Mutating a minibinder against a bacterial sortase

The target is a bacterial protein annotated as a sortase, and the chain shown may be just one of its domains. The binding site is a largely helical face, where methionine and tyrosine side chains lie among charged and polar ones. All structures and outcomes here come from computation, and none has been measured.

Target sequence: MKINKVSKKEQLMSIENLAYQIWYEHYTPIIGEYQVAYMLKKFQSVEAMTEQIKNGFLYFLILDDNVPLGYMSVEPLHDTLFLSKFYVTEAERGKGYGRKMIAYLEALAQKKDLNKISLTVNKYNRESIAMYEKVGFVISGSVVKDIGEGFVMDDYQMEKLL

Starting sequence of the 93-residue binder: EEEFFSNHEIANLFNNRARQFRRLVRRMEEHGFENSEEEQRLRAAFDRLAAAYEAHRGDEEISLEAAEDIYEKAREVFDLIVEFYEKHRPSLQ

In silico complex, binder last:
């Protein structure tokens, strides 16, 4: 398994493809096809991710045997590493990649002298919530996000103290 | 040396976009958009994507230039899908 910090457009093309696969498979039953399509264009296109990186986000592509299997993004904010995106393809879930990815982020946060990792996750994304709890995150609150077009995203806030 | 993509990654892109395309076409036809200008534009964009993909079907590796062309055409299809939902969402409920 390799975790590569994104520095090239080709890596973002791979992440876009992974995002479109993963979000369609996983989120369509939760938030509907229309909302998935809107959010993918807004947040996970090559153009959107390029702009996020310019604004301080870090993107990472996860591979095994040079095959893309996941990605994650973080934003360092004050004393917190904010975990913005964290995904593994369905075929590769349950193989321990998530734990290794979180361990990598813990090392990154410690290197940056950050005190915690935090995230938000949709309340209906039960598989992700369970994985975060297994690696030591706890629910610390709730948030409702206005995601445009009269739709809202109802999320938990989760934190892991370092 | 030139960078390239595996056939598996490009096939996965095409297959995912084909599913999205087929789902929207089905919904268009169920909601009175059969043979509409919107459906014809979407089908034309998908045909361009399919042709670009078929030119490389069976290759183990796909050059960066070819991959970029296929990705661009896949984006055209996706942009039309999003455009249709944005314009007609109330009609699809």
């Amino acid at each position: 398994m390799k975790i590569n910090k994104v520095s090239k457009k080709e890596q973002l093309m791979s992440i876009e493809n992974l995002a479109y696969q993963i979000w369609y498979e996983h989120y369509t039953p939760i938030i509907g096809e229309y909302q998935v399509a809107y959010m993918l264009k807004k947040f996970q296109s090559v153009e959107a991710m390029t702009e996020q990186i310019k604004n301080g986000f870090l993107y990472f592509l996860i591979l095994d045997d040079n095959v893309p299997l996941g990605y994650m993004s973080v934003e360092p904010l004050h004393d917190t590493l904010f975990l913005s995106k964290f995904y593994v393809t369905e075929a590769e879930r349950g193989k321990g990649y998530g734990r290794k990815m979180i361990a990598y982020l813990e090392a990154l946060a410690q290197k940056k002298d950050l005190n915690k990792i935090s995230l938000t996750v949709n309340k209906y994304n039960r598989e992700s919530i369970a994985m975060y709890e297994k690696v030591g995150f706890v629910i610390s609150g709730s948030v409702v996000k206005d995601i445009g077009e009269g739709f809202v995203m109802d999320d938990y806030q989760m934190e892991k103290l370092l | 040396e030139e960078e390239f993509f595996s056939n598996h990654e490009i096939a996965n892109l095409f297959n995912n976009r084909a599913r999205q395309f087929r789902r929207l076409v089905r919904r268009m036809e169920e909601h009175g958009f059969e043979n509409s200008e919107e459906e014809q534009r979407l089908r034309a964009a998908f045909d361009r994507l399919a042709a670009a993909y078929e030119a490389h079907r069976g290759d183990e590796e796909i050059s960066l230039e070819a991959a970029e062309d296929i990705y661009e055409k896949a984006r055209e299809v996706f942009d039309l899908i999003v455009e249709f939902y944005e314009k007609h969402r109330p009609s699809l409920q």

The binder lays its first and third helices against this face. The first runs past the target's Ser14, Asn17, Gln21 and Tyr24, while the third reaches from Met13 across Tyr20 and Lys41 to Glu33 and Tyr34. Each mutation is made on the working design, the best so far, and compared with it.

We begin with phenylalanine 5 to leucine, and the variant has lower predicted affinity than the starting design. From the binder's first strand, Phe5 rests against the target's Glu10 and Met13. Leucine reaches only Met13, and the binder's Tyr71 also loses contact with the target's Asn17. The broad ring probably covers this patch better, so Phe5 stays.

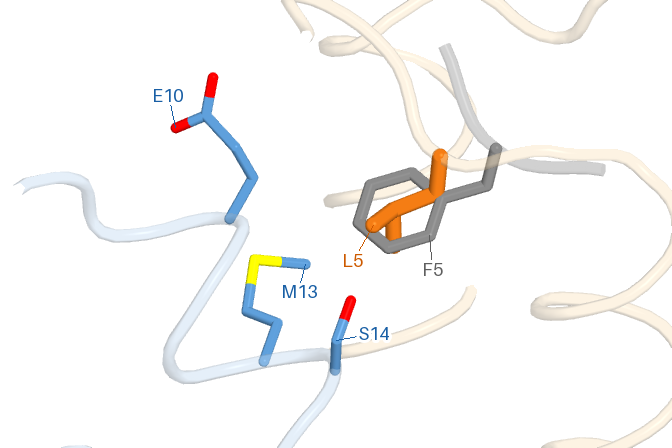
Phenylalanine 5 to leucine near Glu10, Met13 and Ser14, with the old side chain gray, the new one orange and target residues blue. Throughout, dashed lines are the polar contacts of just the one model drawn; the text counts only contacts that most of the models share.

If the binder is mutated from valine 82 to leucine, it is predicted to bind much more strongly. Val82, on the third helix, touches the target's Ala37 and Lys41. Leucine keeps both and extends to Tyr34 and Tyr38, apparently filling hydrophobic space that valine is too short to reach. This becomes the working design.

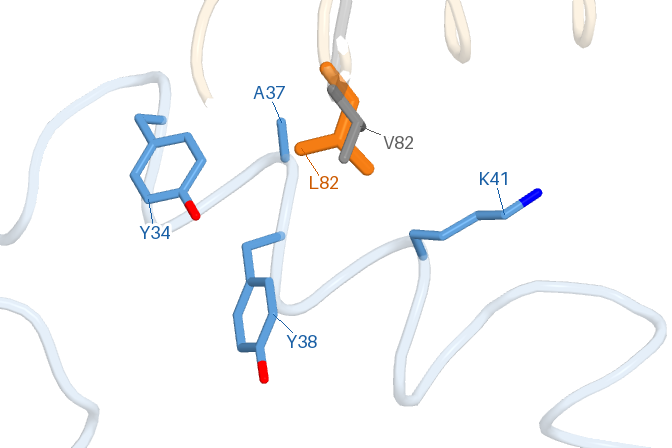
Valine 82 to leucine, with the target's Tyr34, Ala37, Tyr38 and Lys41.

In the glutamate 9 to lysine design, modelled recognition of the target is far poorer. Glu9, on the first helix, hydrogen-bonds to the target's Ser14 and lies against its Pro68. Lysine reverses the charge and cannot accept a side-chain hydrogen bond, which may be the trouble. The mutant has no reliable placement on the target, so its contacts cannot be read.

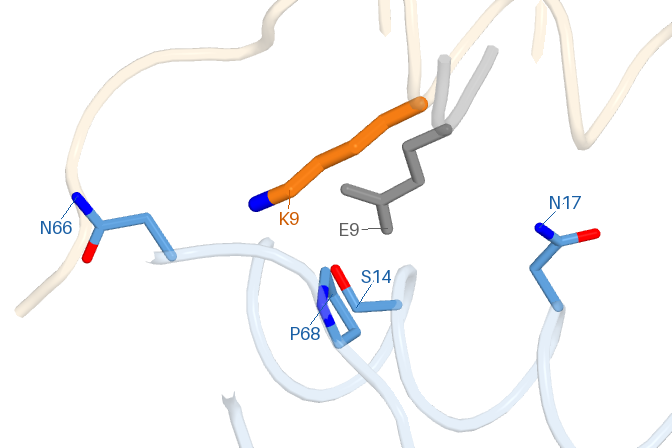
Glutamate 9 to lysine, with the target's Ser14, Asn17, Asn66 and Pro68.

If we change glutamate 68 to alanine, binding is likely to be poorer. Glu68, on the third helix, leans on the target's Met13, whereas alanine makes no lasting contact. A salt bridge gained between the binder's Arg75 and the target's Glu47 does not compensate. Either the length or the charge of glutamate could matter here.

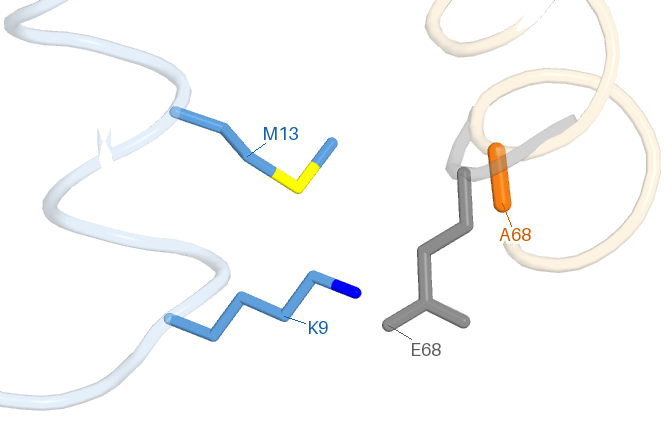
Glutamate 68 to alanine, with the target's Lys9 and Met13.

Carrying leucine 13 to methionine, the binder is about unchanged in predicted binding. Both side chains lie against the target's Asn17 from the first helix, so one medium-sized hydrophobic residue seems as good as the other. We keep Leu13.

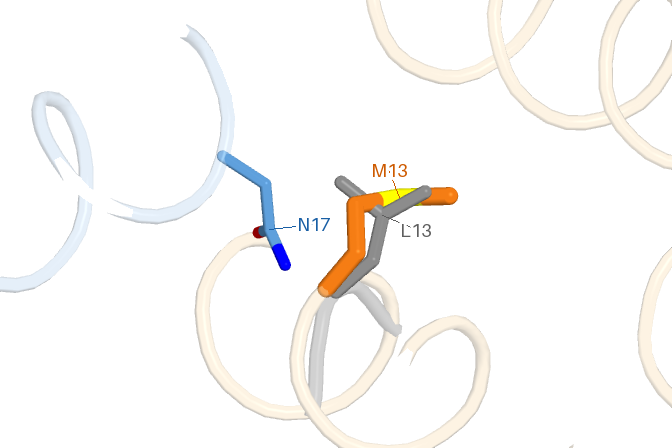
Leucine 13 to methionine, beside the target's Asn17.

The glutamate 68 to valine variant has lower computed affinity than the working design, although valine still touches the target's Met13. Nearby, the binder's Tyr71 gives up its hydrogen bond to the Met13 backbone and its contact with Asn17, turning instead to the target's Glu16. The binder's Arg75 also comes near the like-charged Lys41 of the target. Touching Met13 from position 68 does not appear to be enough.

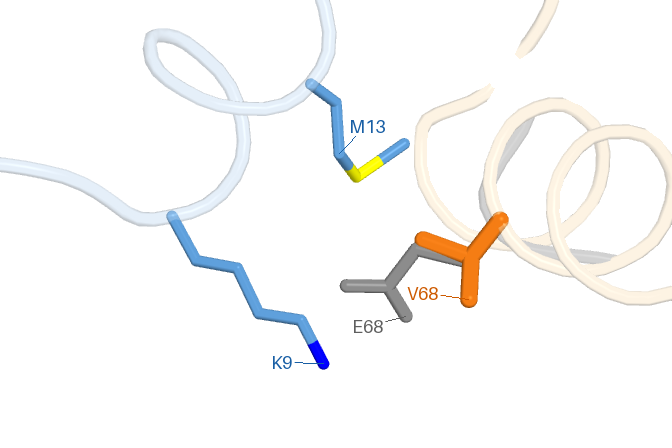
Glutamate 68 to valine, with the target's Lys9 and Met13.

Mutated from glutamate 68 to methionine, the binder is expected to bind less strongly. Methionine retains the target's Met13 and adds Lys9, yet the binder's Tyr71 and Arg75 shift just as they do with valine. Since short, branched and long nonpolar replacements all lose ground, I infer that the carboxylate matters, plausibly because Lys9 offers a positive charge nearby. Glu68 stays.

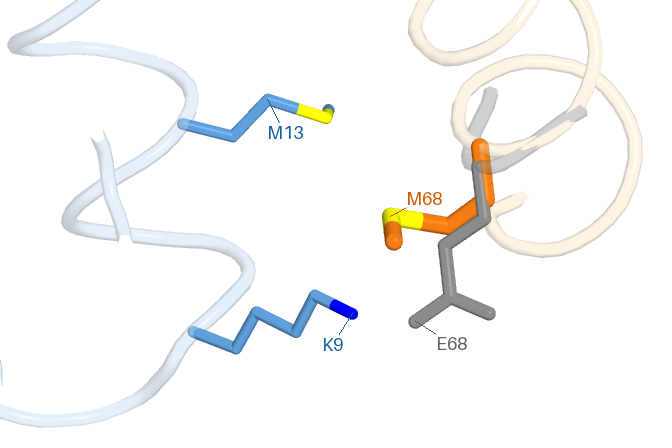
Glutamate 68 to methionine, with the target's Lys9 and Met13.

With tyrosine 85 to arginine, predicted recognition is poorer. Late in the third helix, Tyr85 hydrogen-bonds to the target's Glu33 and sits against both Glu33 and Tyr34. Arginine touches the same residues and turns the hydrogen bond into a salt bridge. The contacts alone do not explain the loss, though a rigid ring may fit here better than a flexible chain.

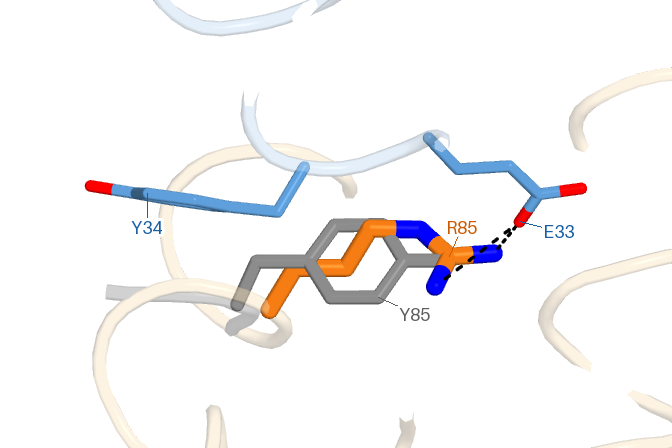
Tyrosine 85 to arginine, with the target's Glu33 and Tyr34.

If arginine 75 to phenylalanine is introduced, binding is likely to suffer. Arg75, midway along the third helix, forms a salt bridge with the target's Glu16. Phenylalanine cannot do this and only grazes the target's Tyr20 and Lys41, so it seems to give up a charge pair for very little buried surface.

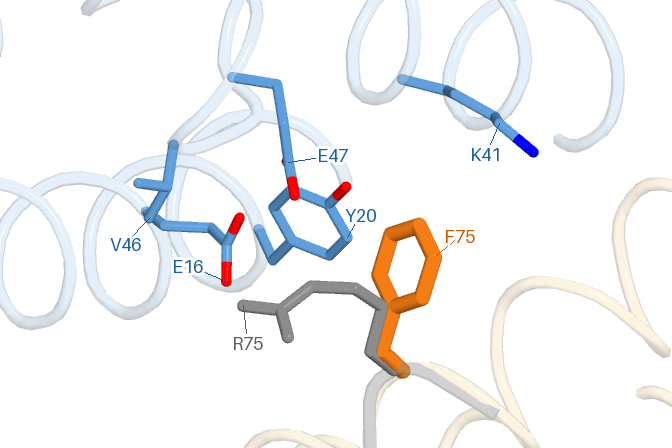
Arginine 75 to phenylalanine, with the target's Glu16, Tyr20, Lys41, Val46 and Glu47.

Carrying tyrosine 85 to proline, the binder is severely impaired in modelled binding. The prediction no longer settles on a dependable complex. Like arginine, proline lacks the aromatic ring that meets the target's Glu33 and Tyr34. It also has no backbone amide hydrogen and may distort the helix, which would account for the larger loss.

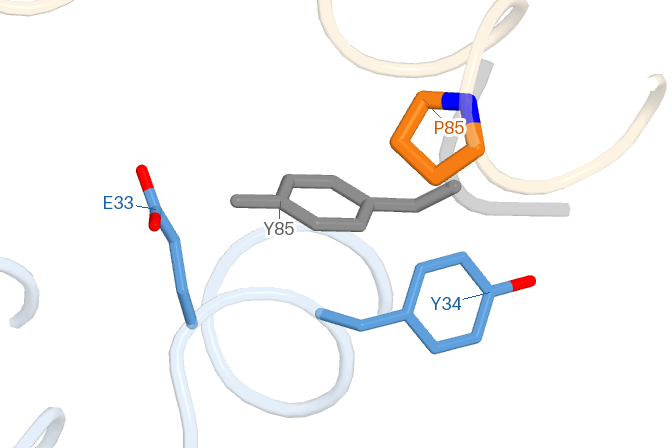
Tyrosine 85 to proline, with the target's Glu33 and Tyr34.

The glutamate 2 to tyrosine variant has predicted affinity similar to the working design's. Glu2, in the binder's N-terminal loop, has no persistent partner. Tyrosine settles against the target's Glu10, Gln11, Ser14 and Leu61 and hydrogen-bonds to Ser14. Why this brings no gain is unclear, though pinning down a loose end could carry its own cost. We keep Glu2.

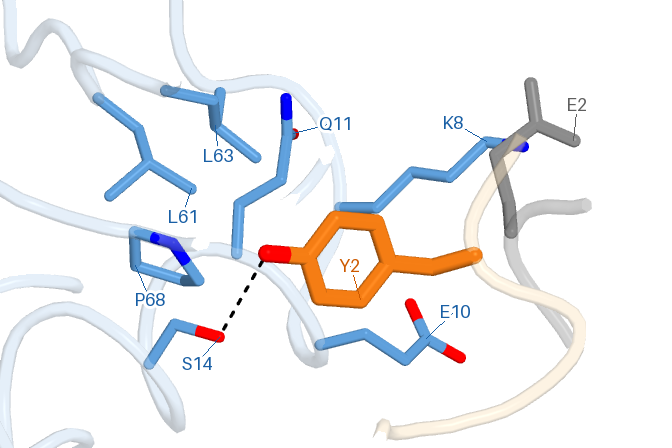
Glutamate 2 to tyrosine, with the target's Lys8, Glu10, Gln11, Ser14, Leu61, Leu63 and Pro68.

If we mutate glutamate 86 to tryptophan, the binder is predicted to bind far less strongly. Glu86, on the third helix, touches the target's Tyr34, and tryptophan keeps this while reaching Glu149. Elsewhere, however, the binder's Leu82 loses Tyr34, Phe78 loses Ala37, and Tyr71 loses its hydrogen bond to the Met13 backbone. Losses spread so far along the helix suggest that the bulky ring unseats it.

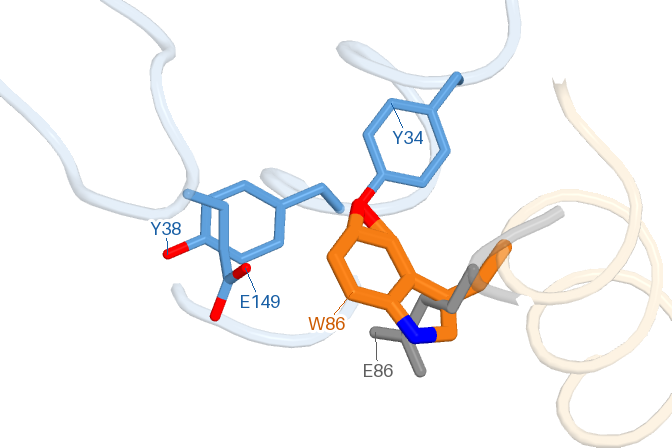
Glutamate 86 to tryptophan, with the target's Tyr34, Tyr38 and Glu149.

In the tyrosine 71 to glutamate design, computed recognition is much poorer. Tyr71, on the third helix, lies over the target's Met13 and Asn17 and hydrogen-bonds to the Met13 backbone. Glutamate has neither the ring nor the hydroxyl, and it would put negative charge near the target's Glu16. Any of these could contribute, but the mutant's position is too uncertain to tell them apart.

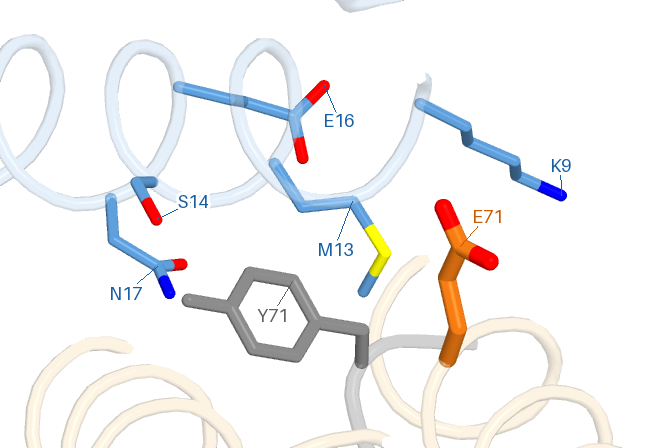
Tyrosine 71 to glutamate, with the target's Lys9, Met13, Ser14, Glu16 and Asn17.

If the mutation is leucine 64 to asparagine, binding is likely to be weaker. Leu64, early in the third helix, touches the target's Glu10, while asparagine holds no stable contact. The binder's Glu68 comes off Met13, and Tyr71 trades its Met13 backbone bond and Asn17 contact for a hydrogen bond to Glu16. New contacts from the binder's Phe4 to Glu10 and Arg75 to Glu47 do not make up for this. Leucine probably helps seat this end of the helix.

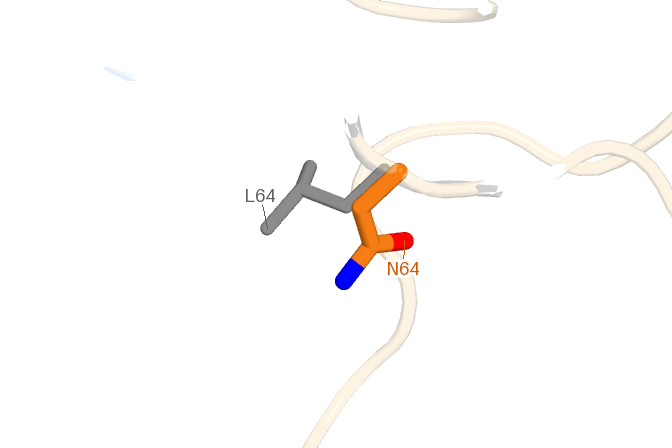
Leucine 64 to asparagine, with the old binder laid onto the new pose and no target residue close enough to draw.

Carrying glutamate 86 to isoleucine, the binder is impaired in predicted binding. Isoleucine drops the contact with the target's Tyr34, and the binder's Leu82 loses Tyr34 too, as it does with tryptophan. The binder's Arg89 exchanges its salt bridge to the target's Glu149 for contact with Phe151. Both hydrophobic replacements thus disturb their neighbors, suggesting that glutamate helps keep this region in order.

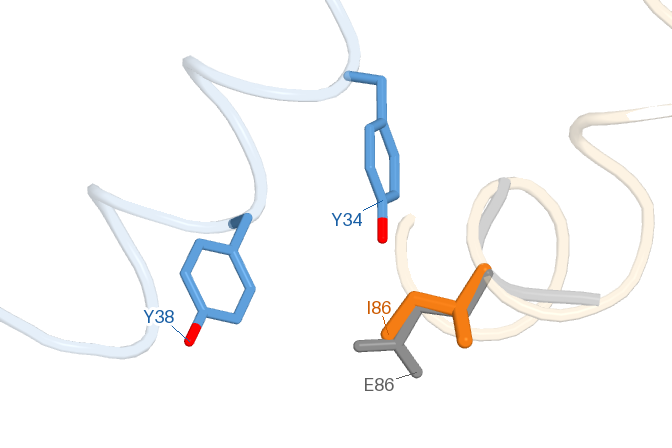
Glutamate 86 to isoleucine, with the target's Tyr34 and Tyr38.

The arginine 27 to leucine variant has about the same computed affinity as the working design. Arg27, on the first helix, forms a salt bridge with the target's Glu33, and leucine makes no sustained contact. The bridge seems dispensable, perhaps because the binder's Arg23 and Tyr85 also engage Glu33. With nothing gained, Arg27 stays.

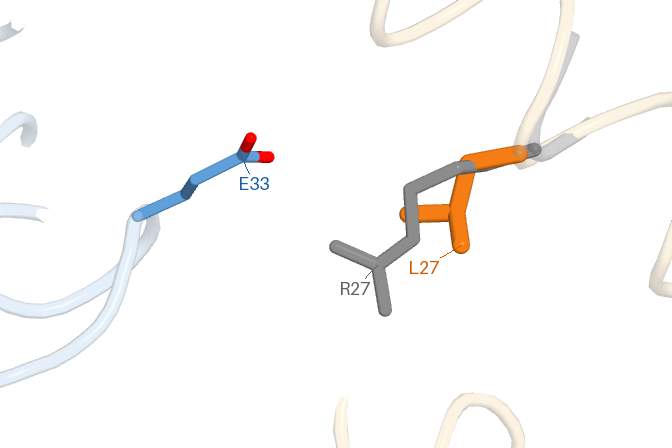
Arginine 27 to leucine, beside the target's Glu33.

If the binder is mutated from phenylalanine 78 to histidine, it is expected to bind more strongly. Phe78, on the third helix, sits against the target's Tyr20, Tyr24 and Ala37. Histidine preserves that packing and adds a hydrogen bond to Tyr24. The likely advantage is a ring that is still flat but offers a polar partner to the tyrosine hydroxyl. This mutation is carried forward.

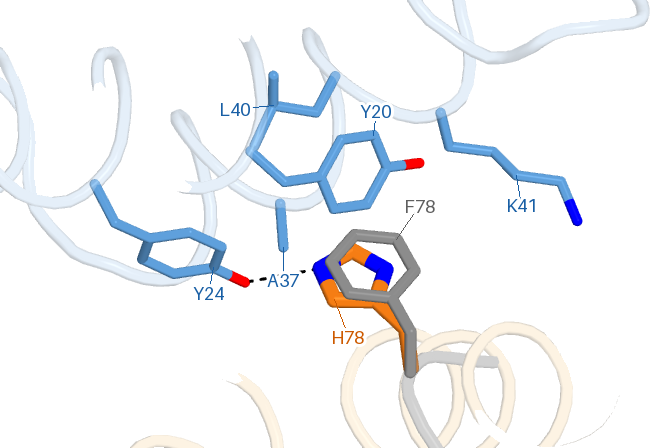
Phenylalanine 78 to histidine, with the target's Tyr20, Tyr24, Ala37, Leu40 and Lys41.

The best design overall combines valine 82 to leucine with phenylalanine 78 to histidine. It is predicted to bind far better than the starting design, and its interface is modelled with confidence. In this complex the binder's Glu68 forms a salt bridge with the target's Lys9, consistent with the preference for an acid there.

Final binder sequence: EEEFFSNHEIANLFNNRARQFRRLVRRMEEHGFENSEEEQRLRAAFDRLAAAYEAHRGDEEISLEAAEDIYEKAREVHDLILEFYEKHRPSLQ

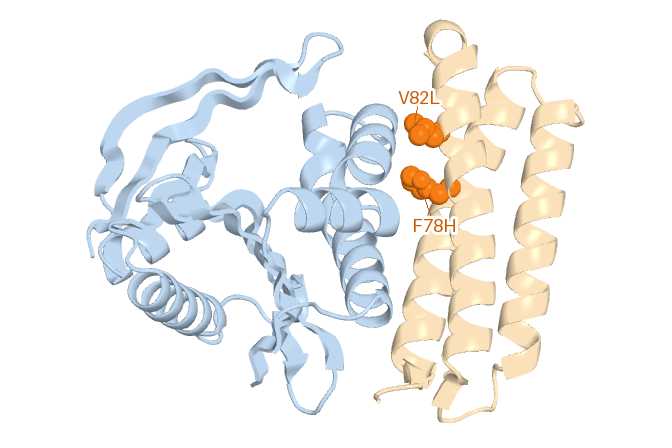
The whole final complex, with the target pale blue, the binder pale orange and the side chains that differ from the start as orange spheres.

For this target, the predictions favor a binder whose third helix is closely fitted along its length. Position 82 wants a hydrophobic side chain long enough to reach the target's Tyr34 and Tyr38, and position 78 a ring that can hydrogen-bond to Tyr24. Tyrosine suits position 71, over Met13 and Asn17, and position 85, against Glu33 and Tyr34. The binder's Phe5 and Leu64 supply nonpolar cover around the target's Glu10 and Met13. Among the binder's charged residues, the predictions favor keeping Glu9 by Ser14, Glu68 by Lys9, Arg75 by Glu16 and Glu86 by Tyr34, while positions 2, 13 and 27 tolerate the replacements tried.

They disfavor hydrophobic substitutes at 68, 75 and 86, and above all tryptophan at 86, lysine at 9, glutamate at 71 and proline at 85. Extra contacts alone do not ensure better predicted binding. The mutations that help keep a residue's existing partners and add to them without dislodging its neighbors.